# Designing a nanobody around a helical arginine

An arginine projects from a helix of our target, a DUF2795 domain-containing protein from an Armatimonadota bacterium, offering a long hydrocarbon stem and a charged tip. The binder is a nanobody, and both chains are numbered sequentially rather than by an antibody scheme.

Target: MAAYVGTRTTAQLAAYLEDIIFPCSRKELLRCAEDNEAPDAILDAIEDLPERRYSNLADILTSLARLTGVAGHAR

Starting nanobody: QVQLQESGGGLVQAGGSLRLSCAASGSISSINDTGWYRQAPGKQRELLASISSGGDTYYADSVKDRFTISRDNAKNTVYLQINSLKPEDTAVYYCNSIIIDDGFNLLSYWGQGTQVTVSS

In silico complex, binder last:
């Protein structure tokens, strides 16, 4: 999904993670996003994250940016 | 705003090691993540390793057994130790820092790059 790879807004992602408690694991992120009915593209992006604990939303956003190549484009 | 300066590159024989440095200045307390990339001529820039402000690290599979990323907060410097170098590691190495601002915008800052050349 091009929108997630290069153009997804943080507000949209935050809505799908509304009930999350930090620090959290990738599994907890995925469950939370599934429970909030995130689109498959978001679920796929979460599946690609490294297995580690995530401390806050910024931590998730930077990890996604590294793995999807978005860090090379100012958004 | 953040400025990044890479150093530590050079010419090294295969099997050798280098330590690359990425010194940050400016709004450094806002940096959420710093990563190292490399780009060989004619190739796409590739992520090698990253370190979050909380100390969590990531490594690309291609380098995870030879490269180590670390940070010295007192010096505002992120290091990439690159060991067991091979000619295919020849590239310009770049550091990049990411800030997530109050509006959740991703801001990305690049250094100028440092050349690593590995002779066979």
């Amino acid at each position: 999904m091009a929108a997630y790879v290069g153009t997804r807004t943080t507000a949209q992602l935050a809505a799908y993670l509304e009930d999350i408690i930090f620090p959290c694991s990738r599994k907890e992120l995925l469950r939370c996003a599934e429970d909030n009915e995130a689109p498959d593209a978001i679920l796929d992006a979460i599946e690609d994250l490294p297995e580690r604990r995530y401390s806050n939303l910024a931590d998730i956003l930077t990890s996604l940016a590294r793995l999807t190549g978005v860090a090379g484009h100012a958004r | 705003q953040v400025q990044l300066q890479e150093s530590g590159g050079g010419l090294v024989q295969a099997g050798g090691s280098l330590r690359l440095s990425c010194a940050a200045s400016g709004s450094i307390s806002s940096i959420n993540d710093t990563g190292w990339y490399r780009q060989a001529p004619g190739k796409q820039r590739e992520l090698l390793a990253s370190i979050s402000s909380g100390g969590d690290t990531y490594y690309a599979d291609s380098v995870k057994d030879r490269f180590t990323i670390s940070r010295d907060n007192a010096k505002n410097t992120v290091y990439l130790q690159i060991n067991s170098l091979k000619p295919e590691d020849t590239a310009v190495y770049y550091c990049n820092s990411i800030i997530i601002d109050d509006g959740f915008n991703l801001l990305s800052y690049w250094g100028q790059g440092t050349q690593v050349t590995v002779s066979s």

All structures and changes in binding here are computed, and none has been checked by experiment.

That arginine is R66. In the starting model it forms a salt bridge with binder D33, hydrogen-bonds with Y37 and N96, and rests against L47 and I98. Nearby, the nanobody's CDR3 loop covers target L57, A58, L61 and T62, while CDR2 reaches target R52 and L67. Each design modifies the best so far, the incumbent, and is compared with it.

## 1. F104L

Problem: What happens when F104L trades an aromatic ring in CDR3 for a smaller, branched side chain?

Solution: The replacement is predicted to stabilize the complex and becomes the incumbent. Like phenylalanine, leucine hydrogen-bonds to target T10 through its backbone and touches L57, but it gives up L61. Binder R45 also approaches the like-charged target R75. Leucine may fit this helical surface more comfortably, though the contacts do not explain the gain.

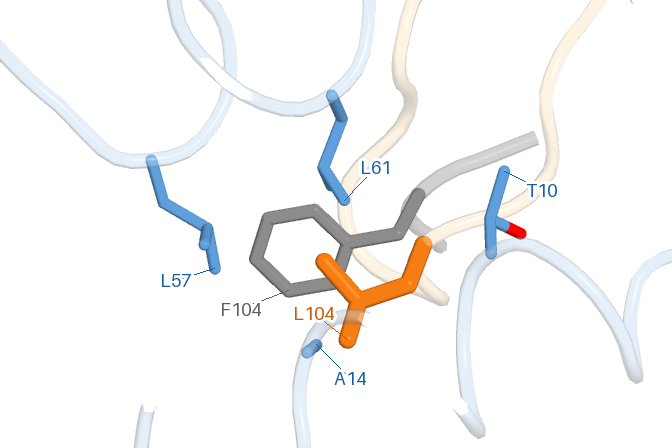
F104L beside target T10, A14, L57 and L61, with the old side chain gray, the new one orange and target residues blue. In every panel, a dashed line is a polar contact in that particular model; the text counts only contacts that most of the models share.

## 2. Y58R

Problem: How does CDR2 respond to the positive charge of Y58R?

Solution: Predicted stability is essentially unchanged, so the incumbent stays. The tyrosine lies against target L67, whereas the arginine meets P50. One contact may simply compensate for the other.

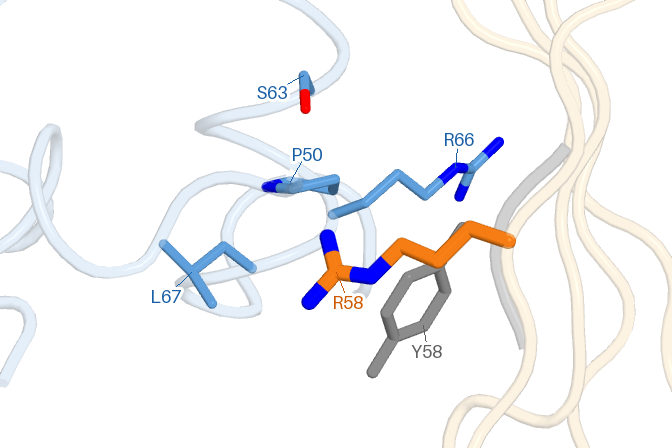
Y58R with target P50, S63, R66 and L67.

## 3. S52G

Problem: What does S52G, which removes a small CDR2 side chain, do?

Solution: It is predicted to destabilize the complex and is dropped. The serine only grazes target D59, and glycine makes no lasting contact. Binder Y58 also loses target L67, suggesting that a more flexible loop holds its other residues less well.

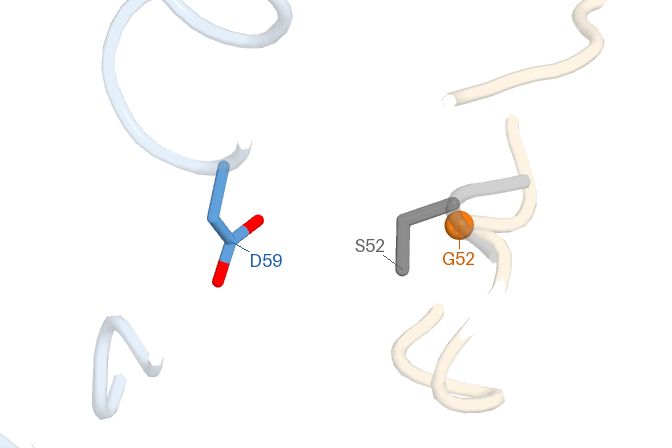
S52G near target D59.

## 4. I28T

Problem: Does it matter if I28T makes a CDR1 position more polar?

Solution: The modelled complex is about as stable as before, and the incumbent remains. Neither residue steadily touches the target. Binder R45 moves away from target R75, with no evident benefit.

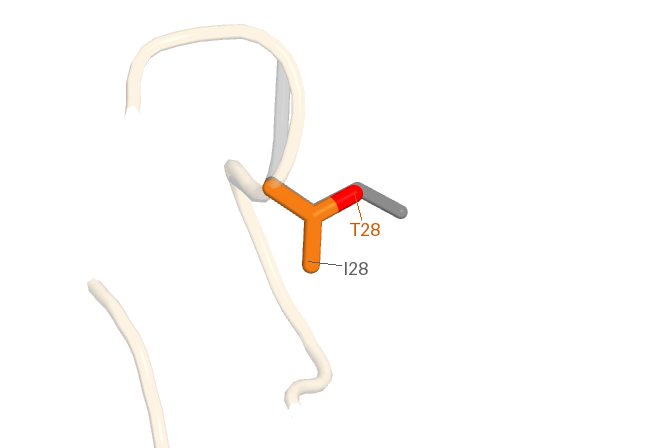
I28T, with no target residue close enough to draw.

## 5. D33N+I98L+S108D

Problem: What follows from D33N+I98L+S108D, which removes an acid from CDR1, adds one to CDR3 and reshapes a hydrophobic side chain?

Solution: This design is predicted to destabilize the complex severely and is discarded. It has no reliable binding geometry, so only the old contacts can guide us. Binder D33 pairs with target R66, I98 covers T62, R66 and A71, and S108 hydrogen-bonds to the backbone of A3 and A71. Neutral asparagine cannot preserve the salt bridge, making it a suspect, but this design alone cannot assign blame.

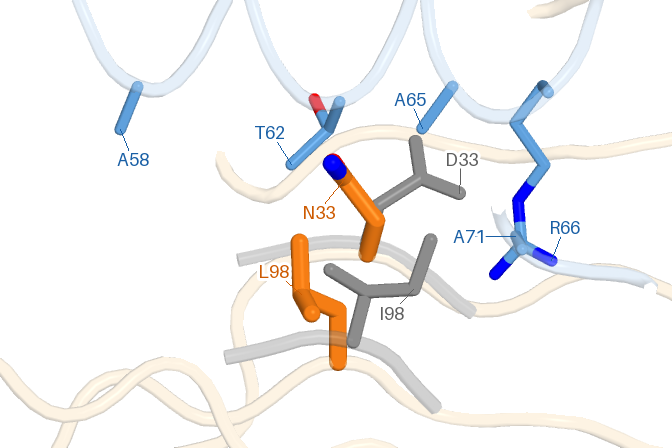
D33N and I98L laid onto the earlier design's pose, with target A58, T62, A65, R66 and A71.

## 6. I28T+I98L+S108D

Problem: How do the same CDR3 replacements fare in I28T+I98L+S108D?

Solution: Together they are predicted to stabilize the complex, and all three enter the incumbent. L98 retains target T62, R66 and A71. D108 loses the serine's hydrogen bonds and merely brushes A71, binder L106 leaves target T10, and binder R45 parts from target R75. These contacts do not account for the gain, and no single replacement can claim it.

The comparison with design 5 is more informative. Since I28T alone is neutral, D33N is the likely cause of that collapse.

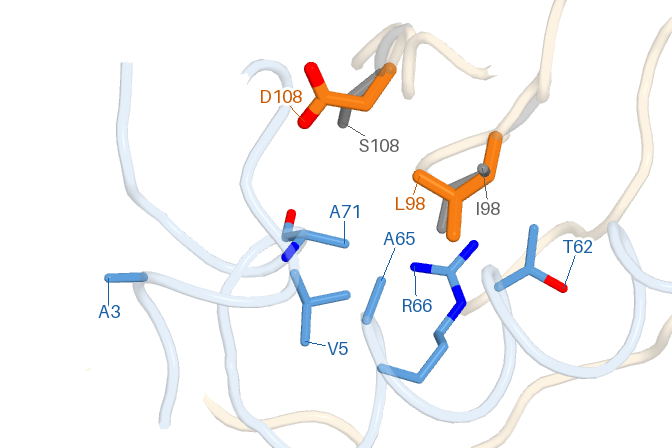
I98L and S108D with target A3, V5, T62, A65, R66 and A71.

## 7. N32V+L98I+L104R

Problem: What is the effect of N32V+L98I+L104R, spanning CDR1 and CDR3?

Solution: Strong destabilization is predicted, with no dependable pose, and the incumbent stands. In it, N32 skims target A58 and T62, L98 sits by R66, and L104 now rests on A11. Isoleucine at 98 is accommodated in earlier designs, so suspicion falls on the others. Valine removes a polar group, and arginine brings a bulky charge to a largely nonpolar patch.

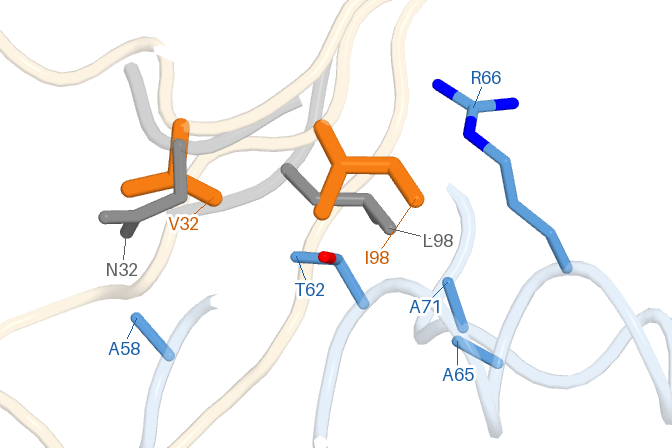
L98I and N32V with target A58, T62, A65, R66 and A71.

## 8. T34V+D56N+Y58G

Problem: Where does T34V+D56N+Y58G, with one replacement in CDR1 and two in CDR2, leave the complex?

Solution: The combination is predicted to destabilize it greatly and is set aside. V34, like threonine, makes only glancing contact with target R66. N56 still touches target R52 but loses the salt bridge, although it also ends a like-charge encounter with D59. G58 abandons target L67 and, unlike the earlier arginine, finds no substitute. Both CDR2 losses plausibly contribute.

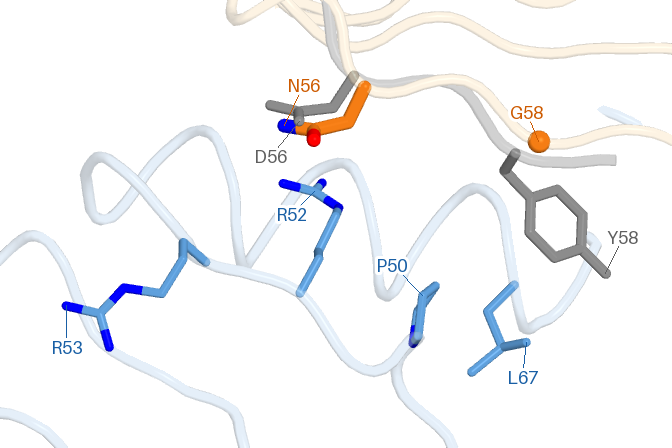
D56N and Y58G with target P50, R52, R53 and L67.

## 9. L106N

Problem: How does L106N, an amide of similar size to the CDR3 leucine, behave?

Solution: On its own it is predicted to destabilize the complex sharply, so the leucine stays. L106 sits against target A65, while the variant cannot be placed with confidence. An amide facing a methyl group would probably shed water without gaining a hydrogen-bond partner.

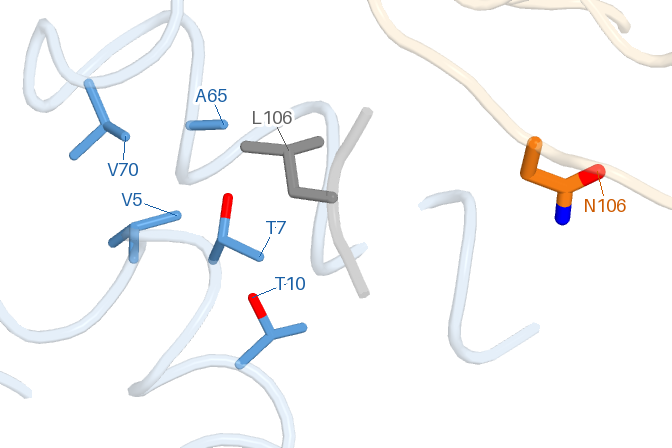
L106N laid onto the earlier design's pose, with target V5, T7, T10, A65 and V70.

## 10. S50R+S52V+D108I

Problem: What comes of S50R+S52V+D108I, which enlarges two CDR2 serines and makes a CDR3 position hydrophobic?

Solution: The prediction is a heavily destabilized complex of uncertain geometry, and nothing is kept. The original residues lightly touch target R66, D59 and A71, respectively. An arginine at 50 could crowd and repel R66, though the three effects cannot be separated.

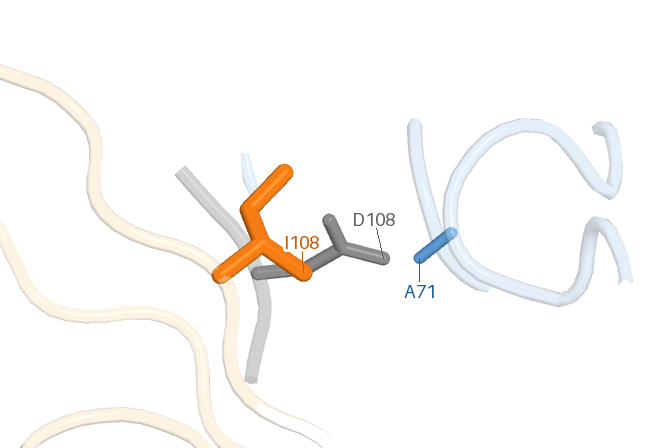
D108I laid onto the earlier design's pose, beside target A71.

## 11. L106I

Problem: What changes when L106I moves the side chain's branch closer to the backbone?

Solution: This isomer is predicted to destabilize the complex, though less than asparagine, and is not adopted. It still meets target A65, but other contacts shift. Binder D56 gains a hydrogen bond to target S55 while losing its packing against R52, Y58 leaves target L67, and D108 settles against target A71. Shape seems to matter at 106 alongside hydrophobicity.

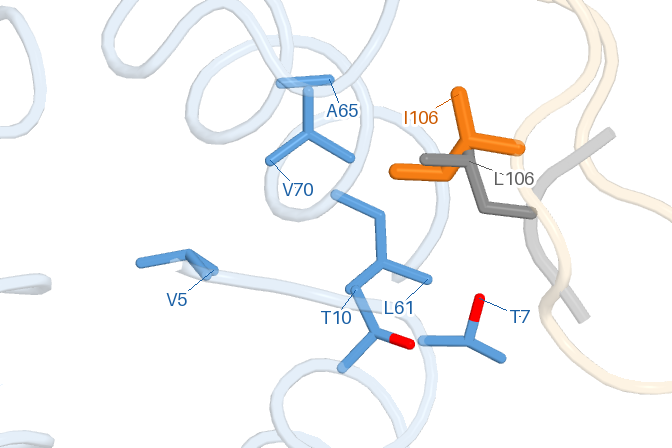
L106I with target V5, T7, T10, L61, A65 and V70.

## 12. T34V+S97D+L104D

Problem: How does T34V+S97D+L104D, which adds two acids to CDR3, compare?

Solution: It is predicted to destabilize the complex, leaving the incumbent in place. Positions 34 and 97 remain marginal to target R66. D104 touches target T9 and T10, hydrogen-bonding to T10 and to the backbone of T10 and A11. Meanwhile binder L98 loses target A71, and W110 loses target G72. The new bonds may not repay the cost of taking an acid out of water, but the other replacements could also be responsible.

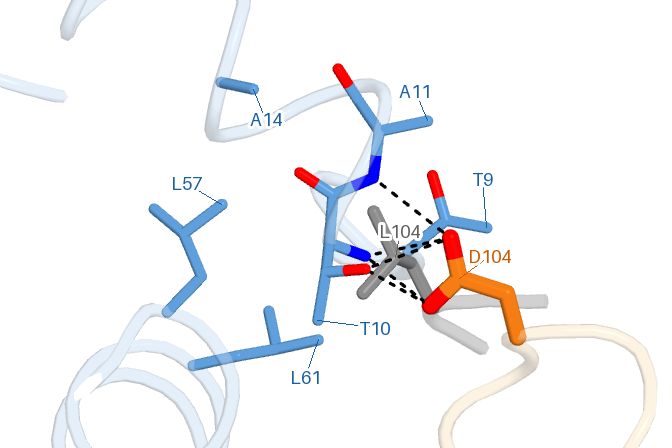
L104D with target T9, T10, A11, A14, L57 and L61.

## 13. G35I

Problem: What happens when G35I gives a CDR1 glycine a side chain?

Solution: A large destabilization is predicted, and the glycine is retained. G35 lies just within reach of target R66, and the isoleucine variant yields no trustworthy pose. The absence of a side chain probably leaves room for that arginine.

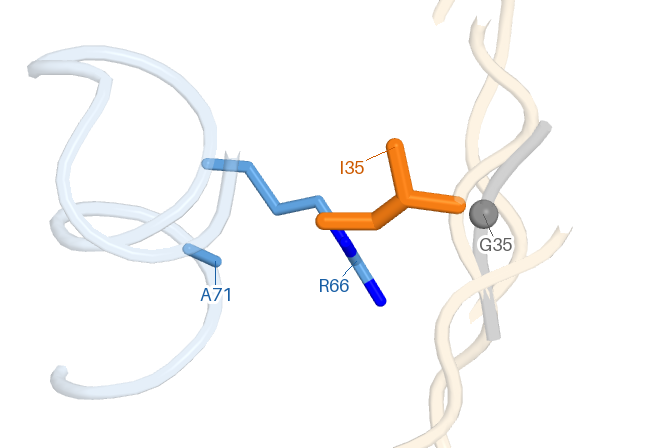
G35I laid onto the earlier design's pose, with target R66 and A71.

## 14. T34I+I100V+D108S

Problem: What is the net result of T34I+I100V+D108S?

Solution: Computed stability hardly moves, and the incumbent holds. I34 stays peripheral to target R66. The shorter V100 keeps target A58 and L61 but loses T62, while S108 regains a backbone hydrogen bond with target A3 and binder L106 picks up target V5. Gains and losses may cancel.

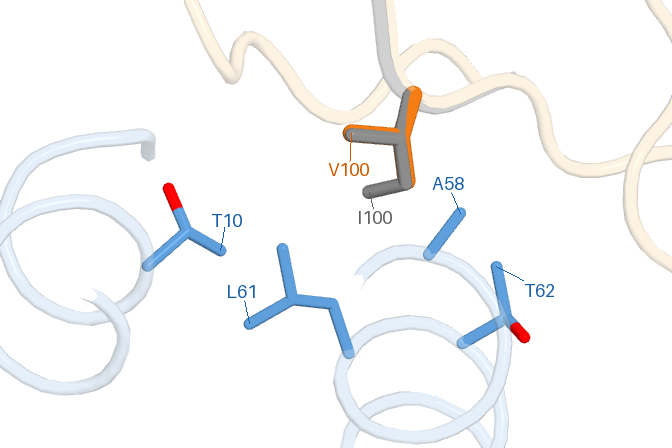
I100V with target T10, A58, L61 and T62.

## 15. Y58H+S97N+L104Q

Problem: How do the polar side chains of Y58H+S97N+L104Q suit the site?

Solution: They are jointly predicted to destabilize the complex and go no further. H58 loses target L67, N97 loses the serine's faint contact with target R66, and Q104 touches target A14 instead of A11. Reduced hydrophobic contact is a reasonable explanation, though no replacement is isolated.

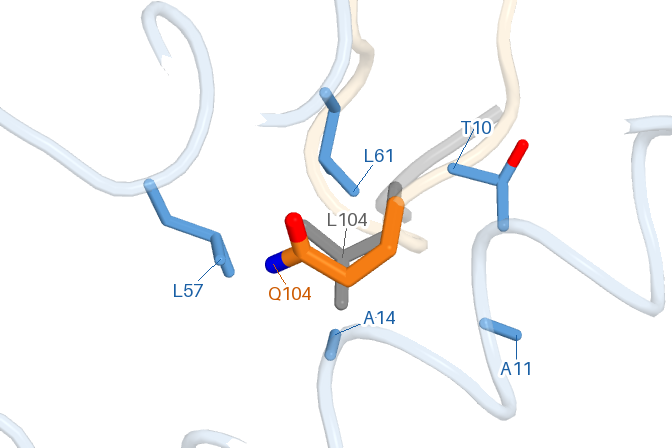
L104Q with target T10, A11, A14, L57 and L61.

## 16. N32D

Problem: What does N32D do by adding charge to CDR1 with little change in shape?

Solution: The aspartate is predicted to stabilize the complex and joins the incumbent. Where asparagine skims target A58 and T62, D32 sits firmly against A58. Binder L98 loses target A71, and W110 loses target G72. No new salt bridge appears, so closer packing is at best a partial explanation.

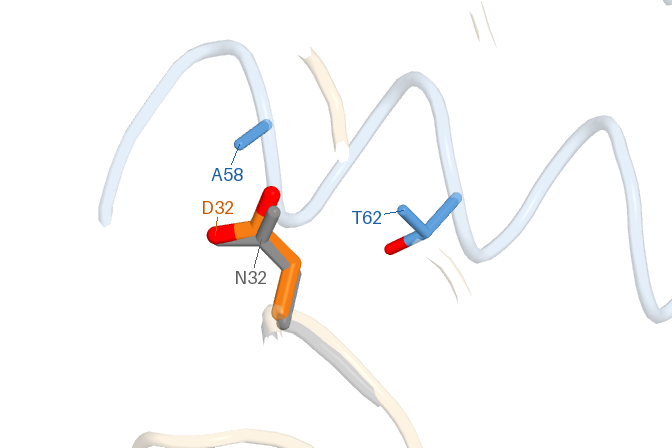
N32D with target A58 and T62.

## What the target wants

The best design is design 16, carrying I28T+N32D+I98L+F104L+S108D. It is predicted to form a far more stable complex than the starting nanobody, and its interface is modelled with confidence.

Final nanobody: QVQLQESGGGLVQAGGSLRLSCAASGSTSSIDDTGWYRQAPGKQRELLASISSGGDTYYADSVKDRFTISRDNAKNTVYLQINSLKPEDTAVYYCNSLIIDDGLNLLDYWGQGTQVTVSS

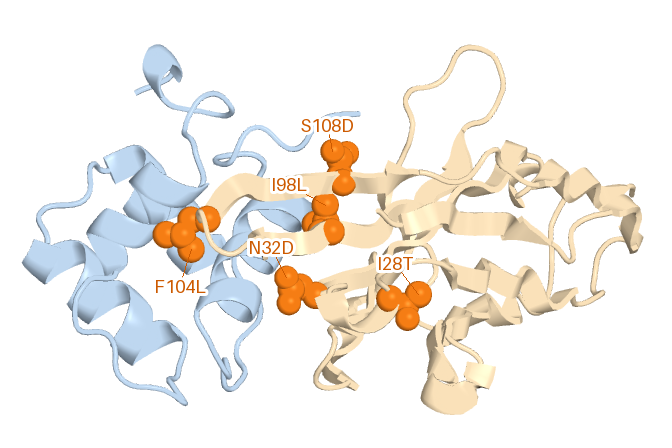
The whole final complex, with the target pale blue, the binder pale orange and side chains that differ from the start as orange spheres.

The predictions favor a well-fitted pocket for target R66: an acid at binder position 33, hydrogen bonds from Y37 and N96, and hydrophobic walls from L47 and L98. Glycine at 35, and perhaps a small residue at 50, appear to leave it room.

Along the target's helices, they favor aliphatic CDR3 side chains, with I100 over A58, L61 and T62, L104 by T10 and A11, and L106 against A65. At the edges, binder D32 meets target A58, D56 pairs with R52, Y58 covers L67, and W110 holds R75.

The changes to avoid, on these predictions, are bulk at 35, glycine at 52, and asparagine or isoleucine at 106. Combined replacements also argue, less directly, against neutralizing D33 or D56, stripping the side chain from 58, and making 104 polar or charged.